Biochemist: The target is a DUF1801 domain-containing protein from an Anaerolineales bacterium, and the binder is a nanobody.

The target sequence, possibly one domain of the protein, is MTIIDPQIDAYLETLPPARREALTTLRGWMHAALPEAQEVIEYGMPGLFQDELICSYKSQKNYMSLYMDVDVVAAHKEALGHLNCGKSCIRFRRIDQLPKATIIQMLQETAQKQALNQ

The starting nanobody is QVQLQESGGGLVQAGGSLRLSCAASGSTSNIWSTDWDRQAPGKQRELVATISVKGATYYADSVKGRFTISRDNAKNTVYLQMNSLKPEDTAVYYCNAMDVPDEDNIELYWGQGTQVTVSS

Predicted structure:
């Protein structure tokens, strides 16, 4: 069971309804991808932690950001080709722009990479 | 700064077609993507389609197979071809551009909107 952080509930409650719904959905994908991970808030951003920080996310002024390992983002850039991506950042305006299966795979690859570095 | 001007809206019968245009002017060299959004009366604005500078596209499920987004780089213009129109496509359609000069200065610019009305 993913360890829930009530501070993330509080963060989501501060958002406009469309942003709250989108990030709540993304949060659910994180629980599905990594059922043993724990939720955290670091530097004001909600995220997911296992051995190290797996990802973090934020509602920005004009878009939402999902942050993840640089190598994992690079490995999946073609599946994310309709989205503006930085080295460690995936930017989206609606949750359905994110390919769910790809995002779940990226989360699992990030966790596996971190486990190997232990 | 980017200015966007929509055109091509109007009244059309169900089953008909319209082509919307979004012409960009100003400092357009860092536009990474252009989107079409729509807002029906009493509803929240929704994203309809996206096209990136590399030609990758996204469509909302409600318009897949009926709408096609395309870009003419020489004219700095993005189009939305809307076929098989339904009354539920009635909305004000807005274009917007994601301007990405660098990761710290990402901005969206919006047009004023163009009305599309689909009669039964």
């Amino acid at each position: 069971m993913t360890i829930i952080d009530p501070q993330i509930d509080a963060y989501l409650e501060t958002l406009p309804p469309a942003r709250r719904e989108a990030l709540t959905t993304l949060r659910g994908w994180m629980h599905a991808a990594l059922p043993e991970a724990q939720e955290v808030i670091e530097y004001g951003m909600p995220g997911l932690f296992q051995d190290e920080l797996i990802c973090s996310y934020k509602s920005q002024k004009n878009y939402m950001s999902l942050y993840m390992d640089v190598d994992v983002v690079a490995a999946h850039k073609e599946a994310l080709g309709h989205l503006n991506c930085g080295k460690s950042c995936i930017r989206f305006r609606r949750i359905d722009q994110l390919p769910k299966a790809t995002i779940i795979q990226m989360l699992q690859e990030t966790a596996q990479k971190q486990a190997l570095n232990q | 700064q980017v200015q966007l001007q929509e055109s091509g809206g109007g009244l059309v019968q169900a089953g008909g077609s319209l082509r919307l245009s979004c012409a960009a002017s100003g400092s357009t060299s860092n536009i990474w993507s252009t989107d079409w959004d729509r807002q029906a009366p009493g509803k929240q604005r929704e994203l309809v389609a996206t096209i990136s500078v590399k030609g990758a596209t996204y469509y909302a499920d409600s318009v897949k197979g009926r709408f096609t987004i395309s870009r003419d780089n020489a004219k700095n213009t993005v189009y939305l071809q809307m076929n098989s129109l339904k009354p539920e496509d009635t909305a004000v359609y807005y274009c917007n551009a994601m301007d990405v000069p660098d990761e710290d200065n990402i901005e969206l610019y919006w047009g004023q909107g163009t009305q599309v009305t689909v009669s039964s």

Where do they meet?

Structural biologist: Mostly on target loops, around N62 and Y63, G81 to G86, and R93 and R94, along with R91 on a strand and D96 and Q97 in a helix. Every structure and change in binding here is predicted, not measured. Numbering runs sequentially along each chain, without an antibody scheme.

The nanobody's W32, A56, Y58 and M98 lie along the target's G81 to N84 stretch, while its L47 meets target R94 and Q97. Its D35 and D37 form salt bridges with target R93, and its E103 with target R91. Its I106 and L108 reach the target's N62 and Y63 loop.

Biochemist: What does the nanobody substitution Y58T do in the first round?

Structural biologist: It is predicted to destabilize the complex. This CDR2 tyrosine rests against target H82, D96 and Q97 and hydrogen-bonds to D96. Threonine keeps only the H82 contact, apparently too short to span the patch, and nanobody A56 loses target G81.

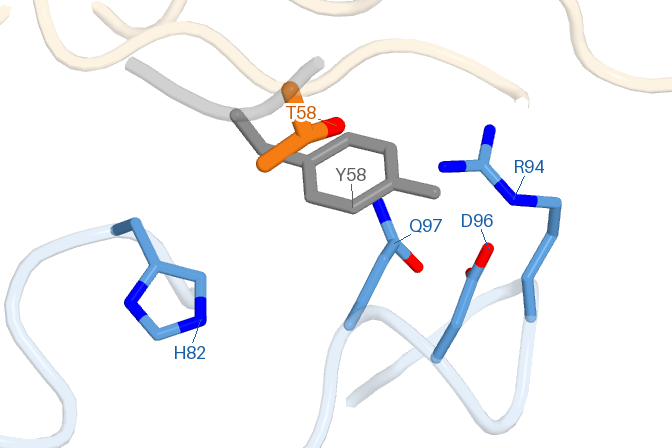
Y58T is shown with the old side chain in gray, the new one in orange, and target H82, R94, D96 and Q97 in blue. In every panel, a dashed line is a polar contact in that particular model; the text follows the consensus of the predictions, so the two can differ.

Biochemist: And M98N, in CDR3?

Structural biologist: That is a large predicted loss. Methionine lies against target N84, but with the shorter, polar asparagine the nanobody cannot be placed reliably, so there are no new contacts to interpret.

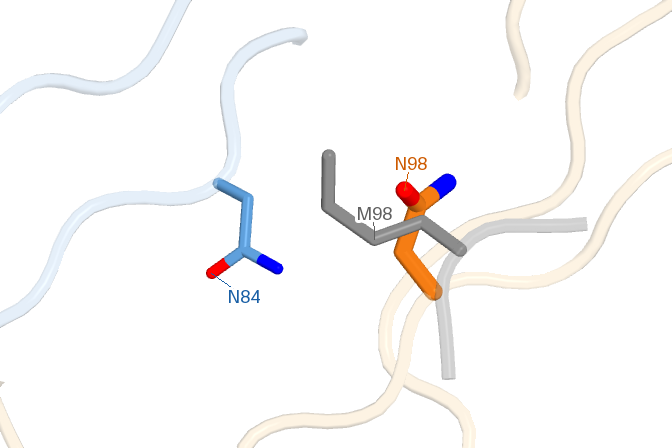
M98N is shown beside target N84.

Biochemist: How does W32F fare, in CDR1?

Structural biologist: It scores below the starting design. Tryptophan covers target H82, L83 and N84, whereas the smaller phenylalanine gives up H82. That reduced coverage may outweigh a new backbone hydrogen bond between nanobody I106 and target N62.

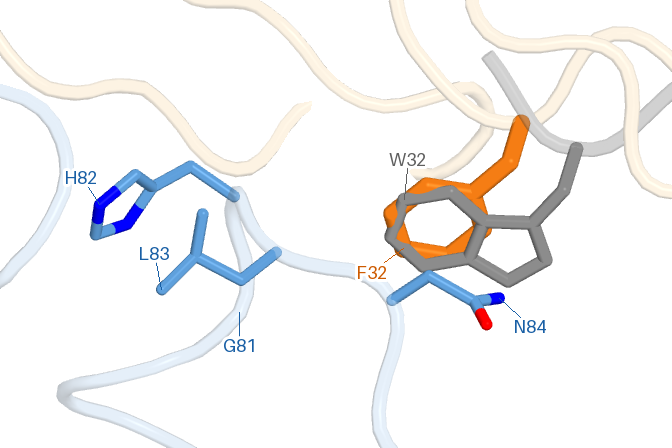
W32F is shown with target G81, H82, L83 and N84.

Biochemist: What about Y58R?

Structural biologist: It is predicted to destabilize the complex greatly. Arginine might seem a natural partner for target D96, but the tyrosine's contacts with target H82, D96 and Q97 give way to no dependable binding arrangement. A flexible, charged chain may be a poor replacement for the ring.

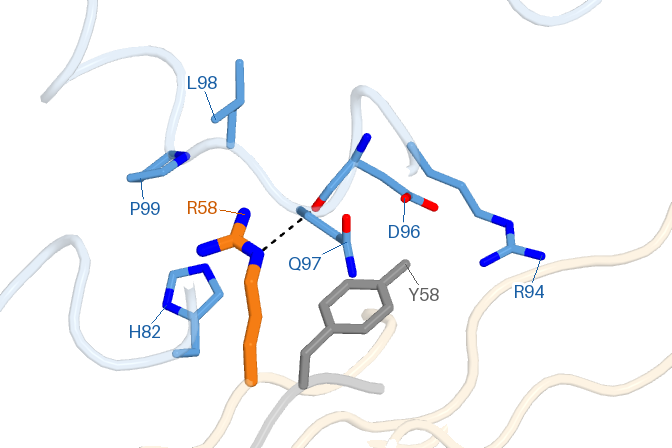
Y58R is shown with target H82, R94, D96, Q97, L98 and P99.

Biochemist: What happens with V100L, in CDR3?

Structural biologist: It is a predicted loss. Both side chains only graze target N84. Nanobody D99 gains a backbone hydrogen bond to that residue, and nanobody P101 meets target N84 and C85, but the nanobody's E103 loses its contact and salt bridge with target R91. This suggests an unfavorable shift of the loop.

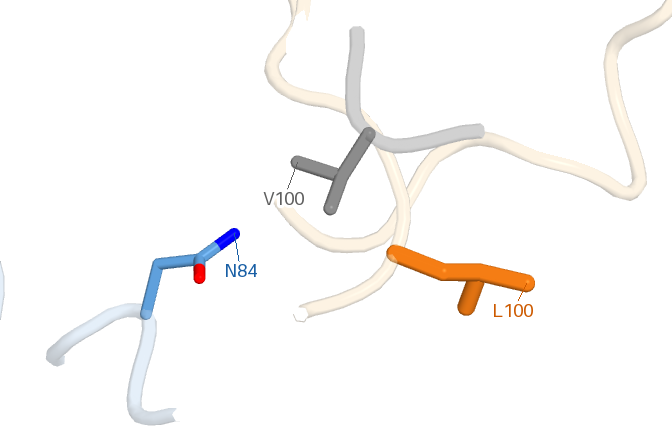
V100L is shown next to target N84.

Biochemist: And W32Y?

Structural biologist: It scores far below the starting design, which is still the best design so far. Like phenylalanine, tyrosine keeps target L83 and N84 and loses H82. Its hydroxyl may be awkward to accommodate, but the contacts do not explain the larger loss.

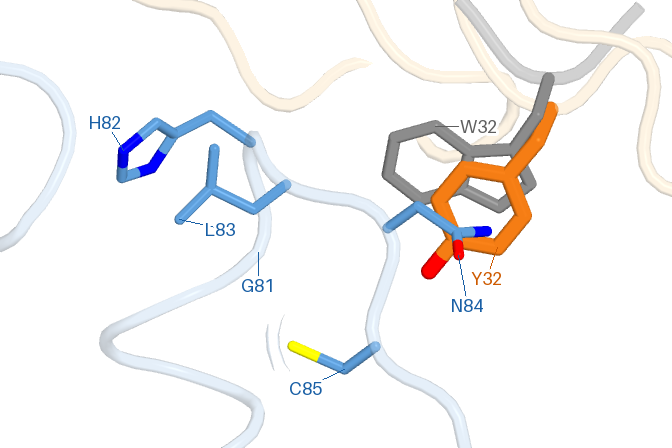
W32Y is shown with target G81 through C85.

Biochemist: What does N96L do, at the base of CDR3?

Structural biologist: It is predicted to stabilize the complex. Asparagine hardly reaches target R93, whereas leucine settles against it. Arginine has a hydrocarbon stem beneath its charged tip, so a nonpolar neighbor plausibly complements the salt bridges. Elsewhere, nanobody I106 gains a backbone hydrogen bond to target N62, and nanobody M98 eases off target N84. N96L is carried forward into the best design so far.

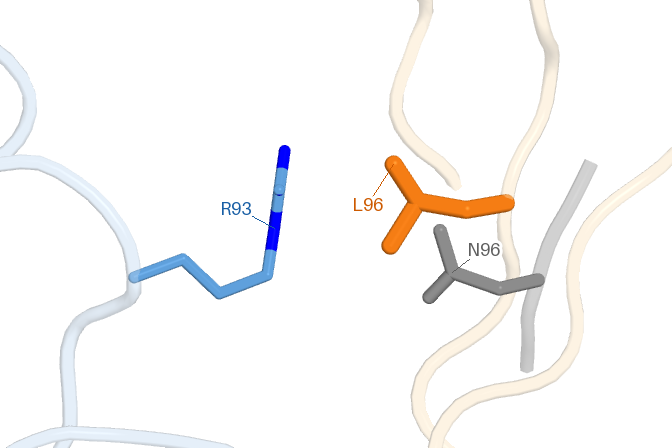
N96L is shown beside target R93.

Biochemist: With that leucine in place, how does W32F compare?

Structural biologist: It scores about level with the best design so far, and tryptophan stays. Here tryptophan contacts only target L83 and N84, while phenylalanine also reaches H82, reversing the earlier pattern. A substitution's predicted effect can depend on the rest of the binder.

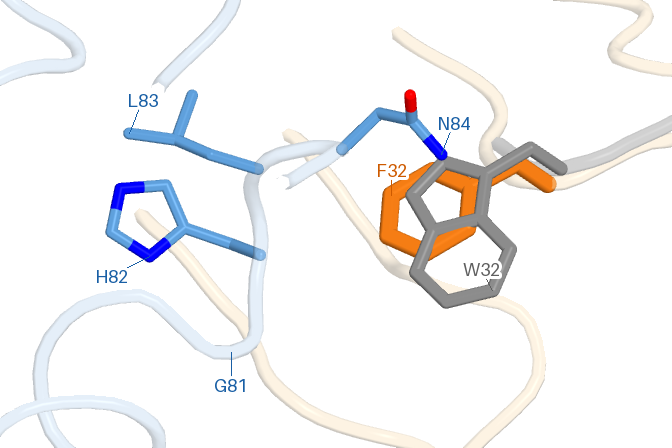
W32F in the N96L design is shown with target G81 through N84.

Biochemist: And Y58I?

Structural biologist: There is essentially no predicted change, so it is not kept. In this design, tyrosine contacts target H82 and D96 and hydrogen-bonds to the D96 backbone. Isoleucine contacts target H82 and Q97, while nanobody D35 gains a hydrogen bond to target Q97 and nanobody L47 meets target D96. Those additions may compensate for the missing tyrosine.

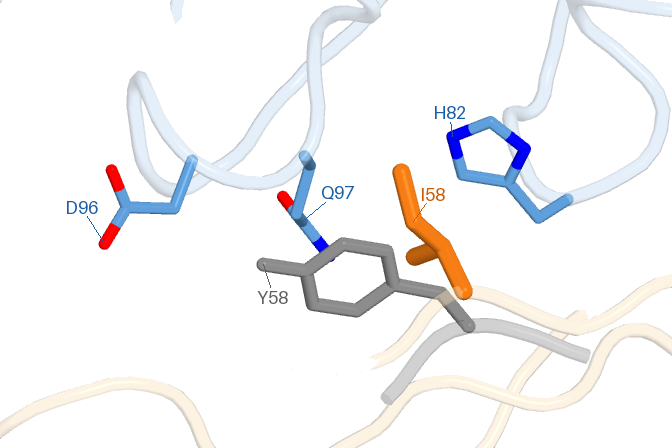
Y58I is shown with target H82, D96 and Q97.

Biochemist: What about Y58N?

Structural biologist: That is a predicted loss. Asparagine retains target H82 but loses the contact and hydrogen bond with target D96, and nothing new appears elsewhere. As with threonine, a small polar side chain seems to cover too little.

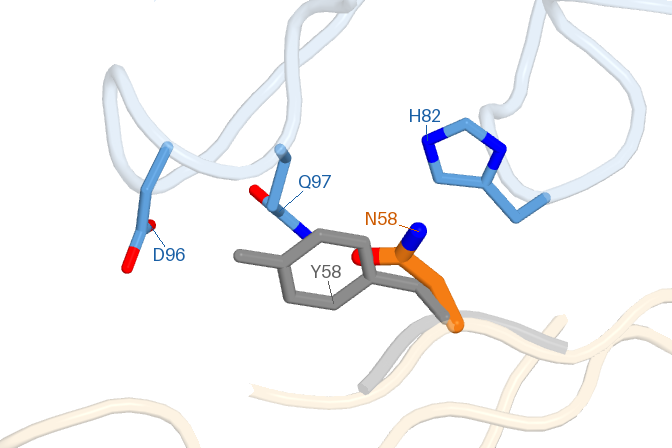
Y58N is shown alongside target H82, D96 and Q97.

Biochemist: How does L108S fare, in CDR3?

Structural biologist: It is predicted to destabilize the complex. Leucine now touches both target N62 and R93, and serine keeps only N62. A salt bridge appears between nanobody E107 and target K61, but seemingly does not replace the nonpolar contact with target R93.

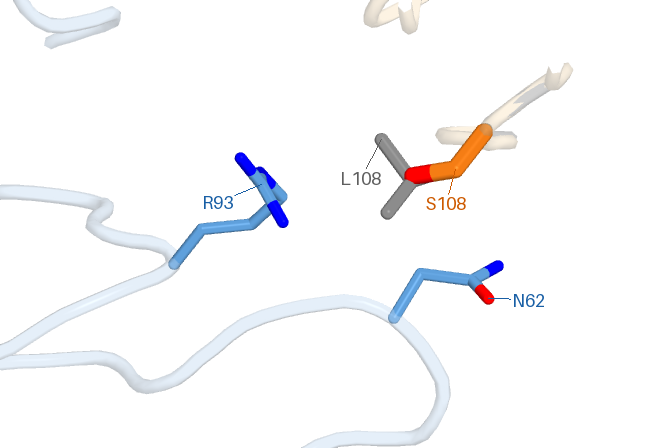
L108S is shown with target N62 and R93.

Biochemist: What comes of M98Y?

Structural biologist: It scores far below the best design so far. Methionine only brushes target N84 here, and tyrosine only brushes N84 and R93. The nanobody's D37 loses a salt bridge, and its R45 a backbone hydrogen bond, both with target R94. Its Y58 trades a hydrogen bond to the backbone of target D96 for one to the side chain, and its E103 gains contact with target G86 and a backbone hydrogen bond to target R91. The bulky ring may shift the interface without finding a snug place itself.

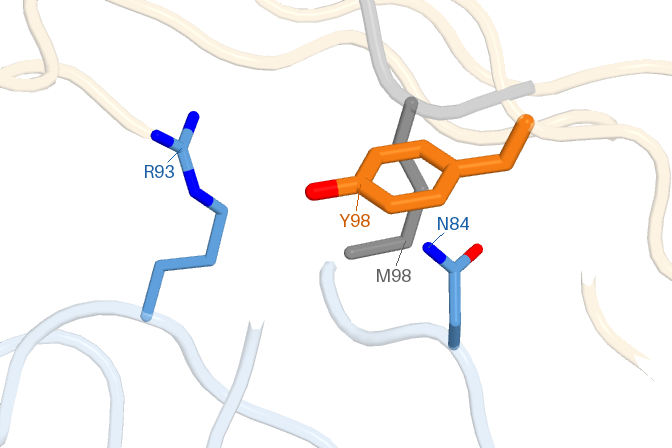
M98Y is shown with target N84 and R93.

Biochemist: And S52G, in CDR2?

Structural biologist: It is a predicted loss. Serine hydrogen-bonds to the backbone of target G81, while glycine makes no lasting contact and may loosen the loop. Nanobody M98 replaces V100 against target N84, and the backbone hydrogen bond from nanobody I106 to target N62 disappears.

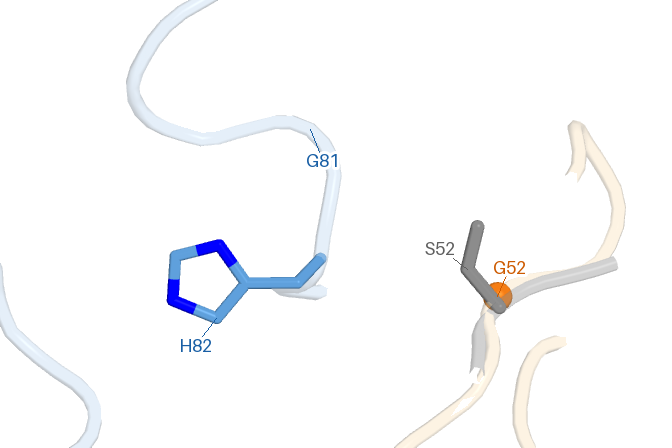
S52G is shown with target G81 and H82.

Biochemist: What does W32Q do?

Structural biologist: It scores below the best design so far. Tryptophan lies against target L83 and N84, but glutamine merely skims N84, suggesting that this loop favors a broad ring. Nanobody M98 again replaces V100 at target N84. Also lost are the salt bridge from nanobody D37 to target R94 and the hydrogen bond from nanobody Y58 to the backbone of target D96.

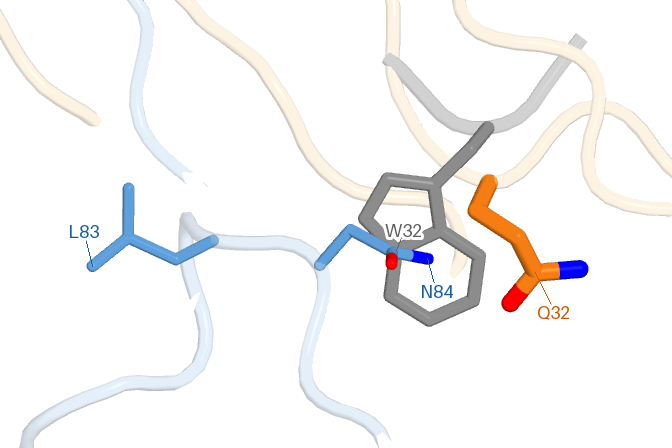
W32Q is shown beside target L83 and N84.

Biochemist: How about L96V?

Structural biologist: It scores about the same, and leucine stays. Both side chains sit against target R93, which suggests that nonpolar character matters more here than exact length.

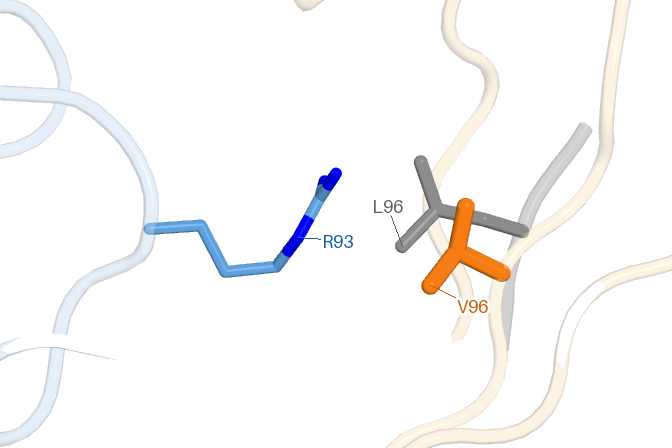
L96V is shown next to target R93.

Biochemist: And T50V, in CDR2?

Structural biologist: It is predicted to destabilize the complex. Valine swaps threonine's hydroxyl for a methyl group, and both make only glancing contact with target H82 and Q97. The contacts leave this result unexplained.

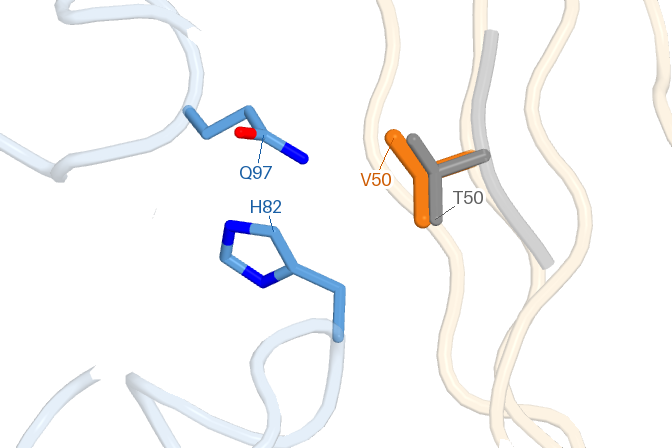
T50V is shown with target H82 and Q97.

Biochemist: What happens with S52T?

Structural biologist: It is a predicted gain, and it is kept. Serine's hydrogen bond to the backbone of target G81 gives way to threonine nestling against target H82. Nanobody M98 replaces V100 at target N84, nanobody A56 loses target G81, and nanobody I106 loses its backbone hydrogen bond to target N62. Glycine brings the same CDR3 changes with a predicted loss, so the H82 contact, perhaps through the added methyl group, is the likelier cause.

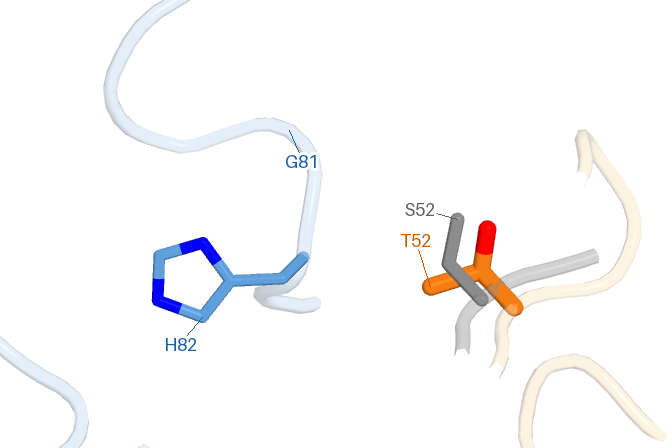
S52T is shown alongside target G81 and H82.

Biochemist: Which design is best overall?

Structural biologist: The one carrying N96L and S52T. It scores far above the starting design, and its interface is predicted with confidence.

Its sequence is QVQLQESGGGLVQAGGSLRLSCAASGSTSNIWSTDWDRQAPGKQRELVATITVKGATYYADSVKGRFTISRDNAKNTVYLQMNSLKPEDTAVYYCLAMDVPDEDNIELYWGQGTQVTVSS

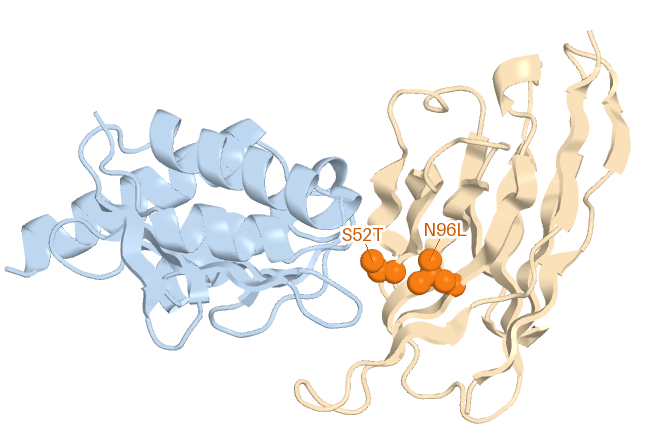
The whole final complex is shown with the target in pale blue, the nanobody in pale orange, and the S52T and N96L side chains as orange spheres.

Biochemist: So what does this target want from a binder?

Structural biologist: The predictions favor giving its arginines both charged and nonpolar partners. Target R93 takes salt bridges from nanobody D35 and D37, with leucine or valine beside it at nanobody position 96. Target R91 similarly pairs with nanobody E103 and I106. The nanobody's L47 covers target R94 and Q97, and its L108 meets target N62.

Along the target's H82 to N84 loop, they favor threonine at nanobody position 52, methionine at 98 and tryptophan at 32, where phenylalanine is comparable once N96L is present. Nanobody position 58 suits tyrosine, which reaches from target H82 to D96 and Q97, or isoleucine in the N96L design.

On the nanobody, the predictions argue against small polar residues or arginine at 58, tyrosine or glutamine at 32, asparagine or tyrosine at 98, glycine at 52 and serine at 108. Nor do they reward nonpolar surface everywhere: T50V and V100L add it where the side chain hardly meets the target, and both are predicted losses. They favor adding it where it can rest directly against target R93 or H82.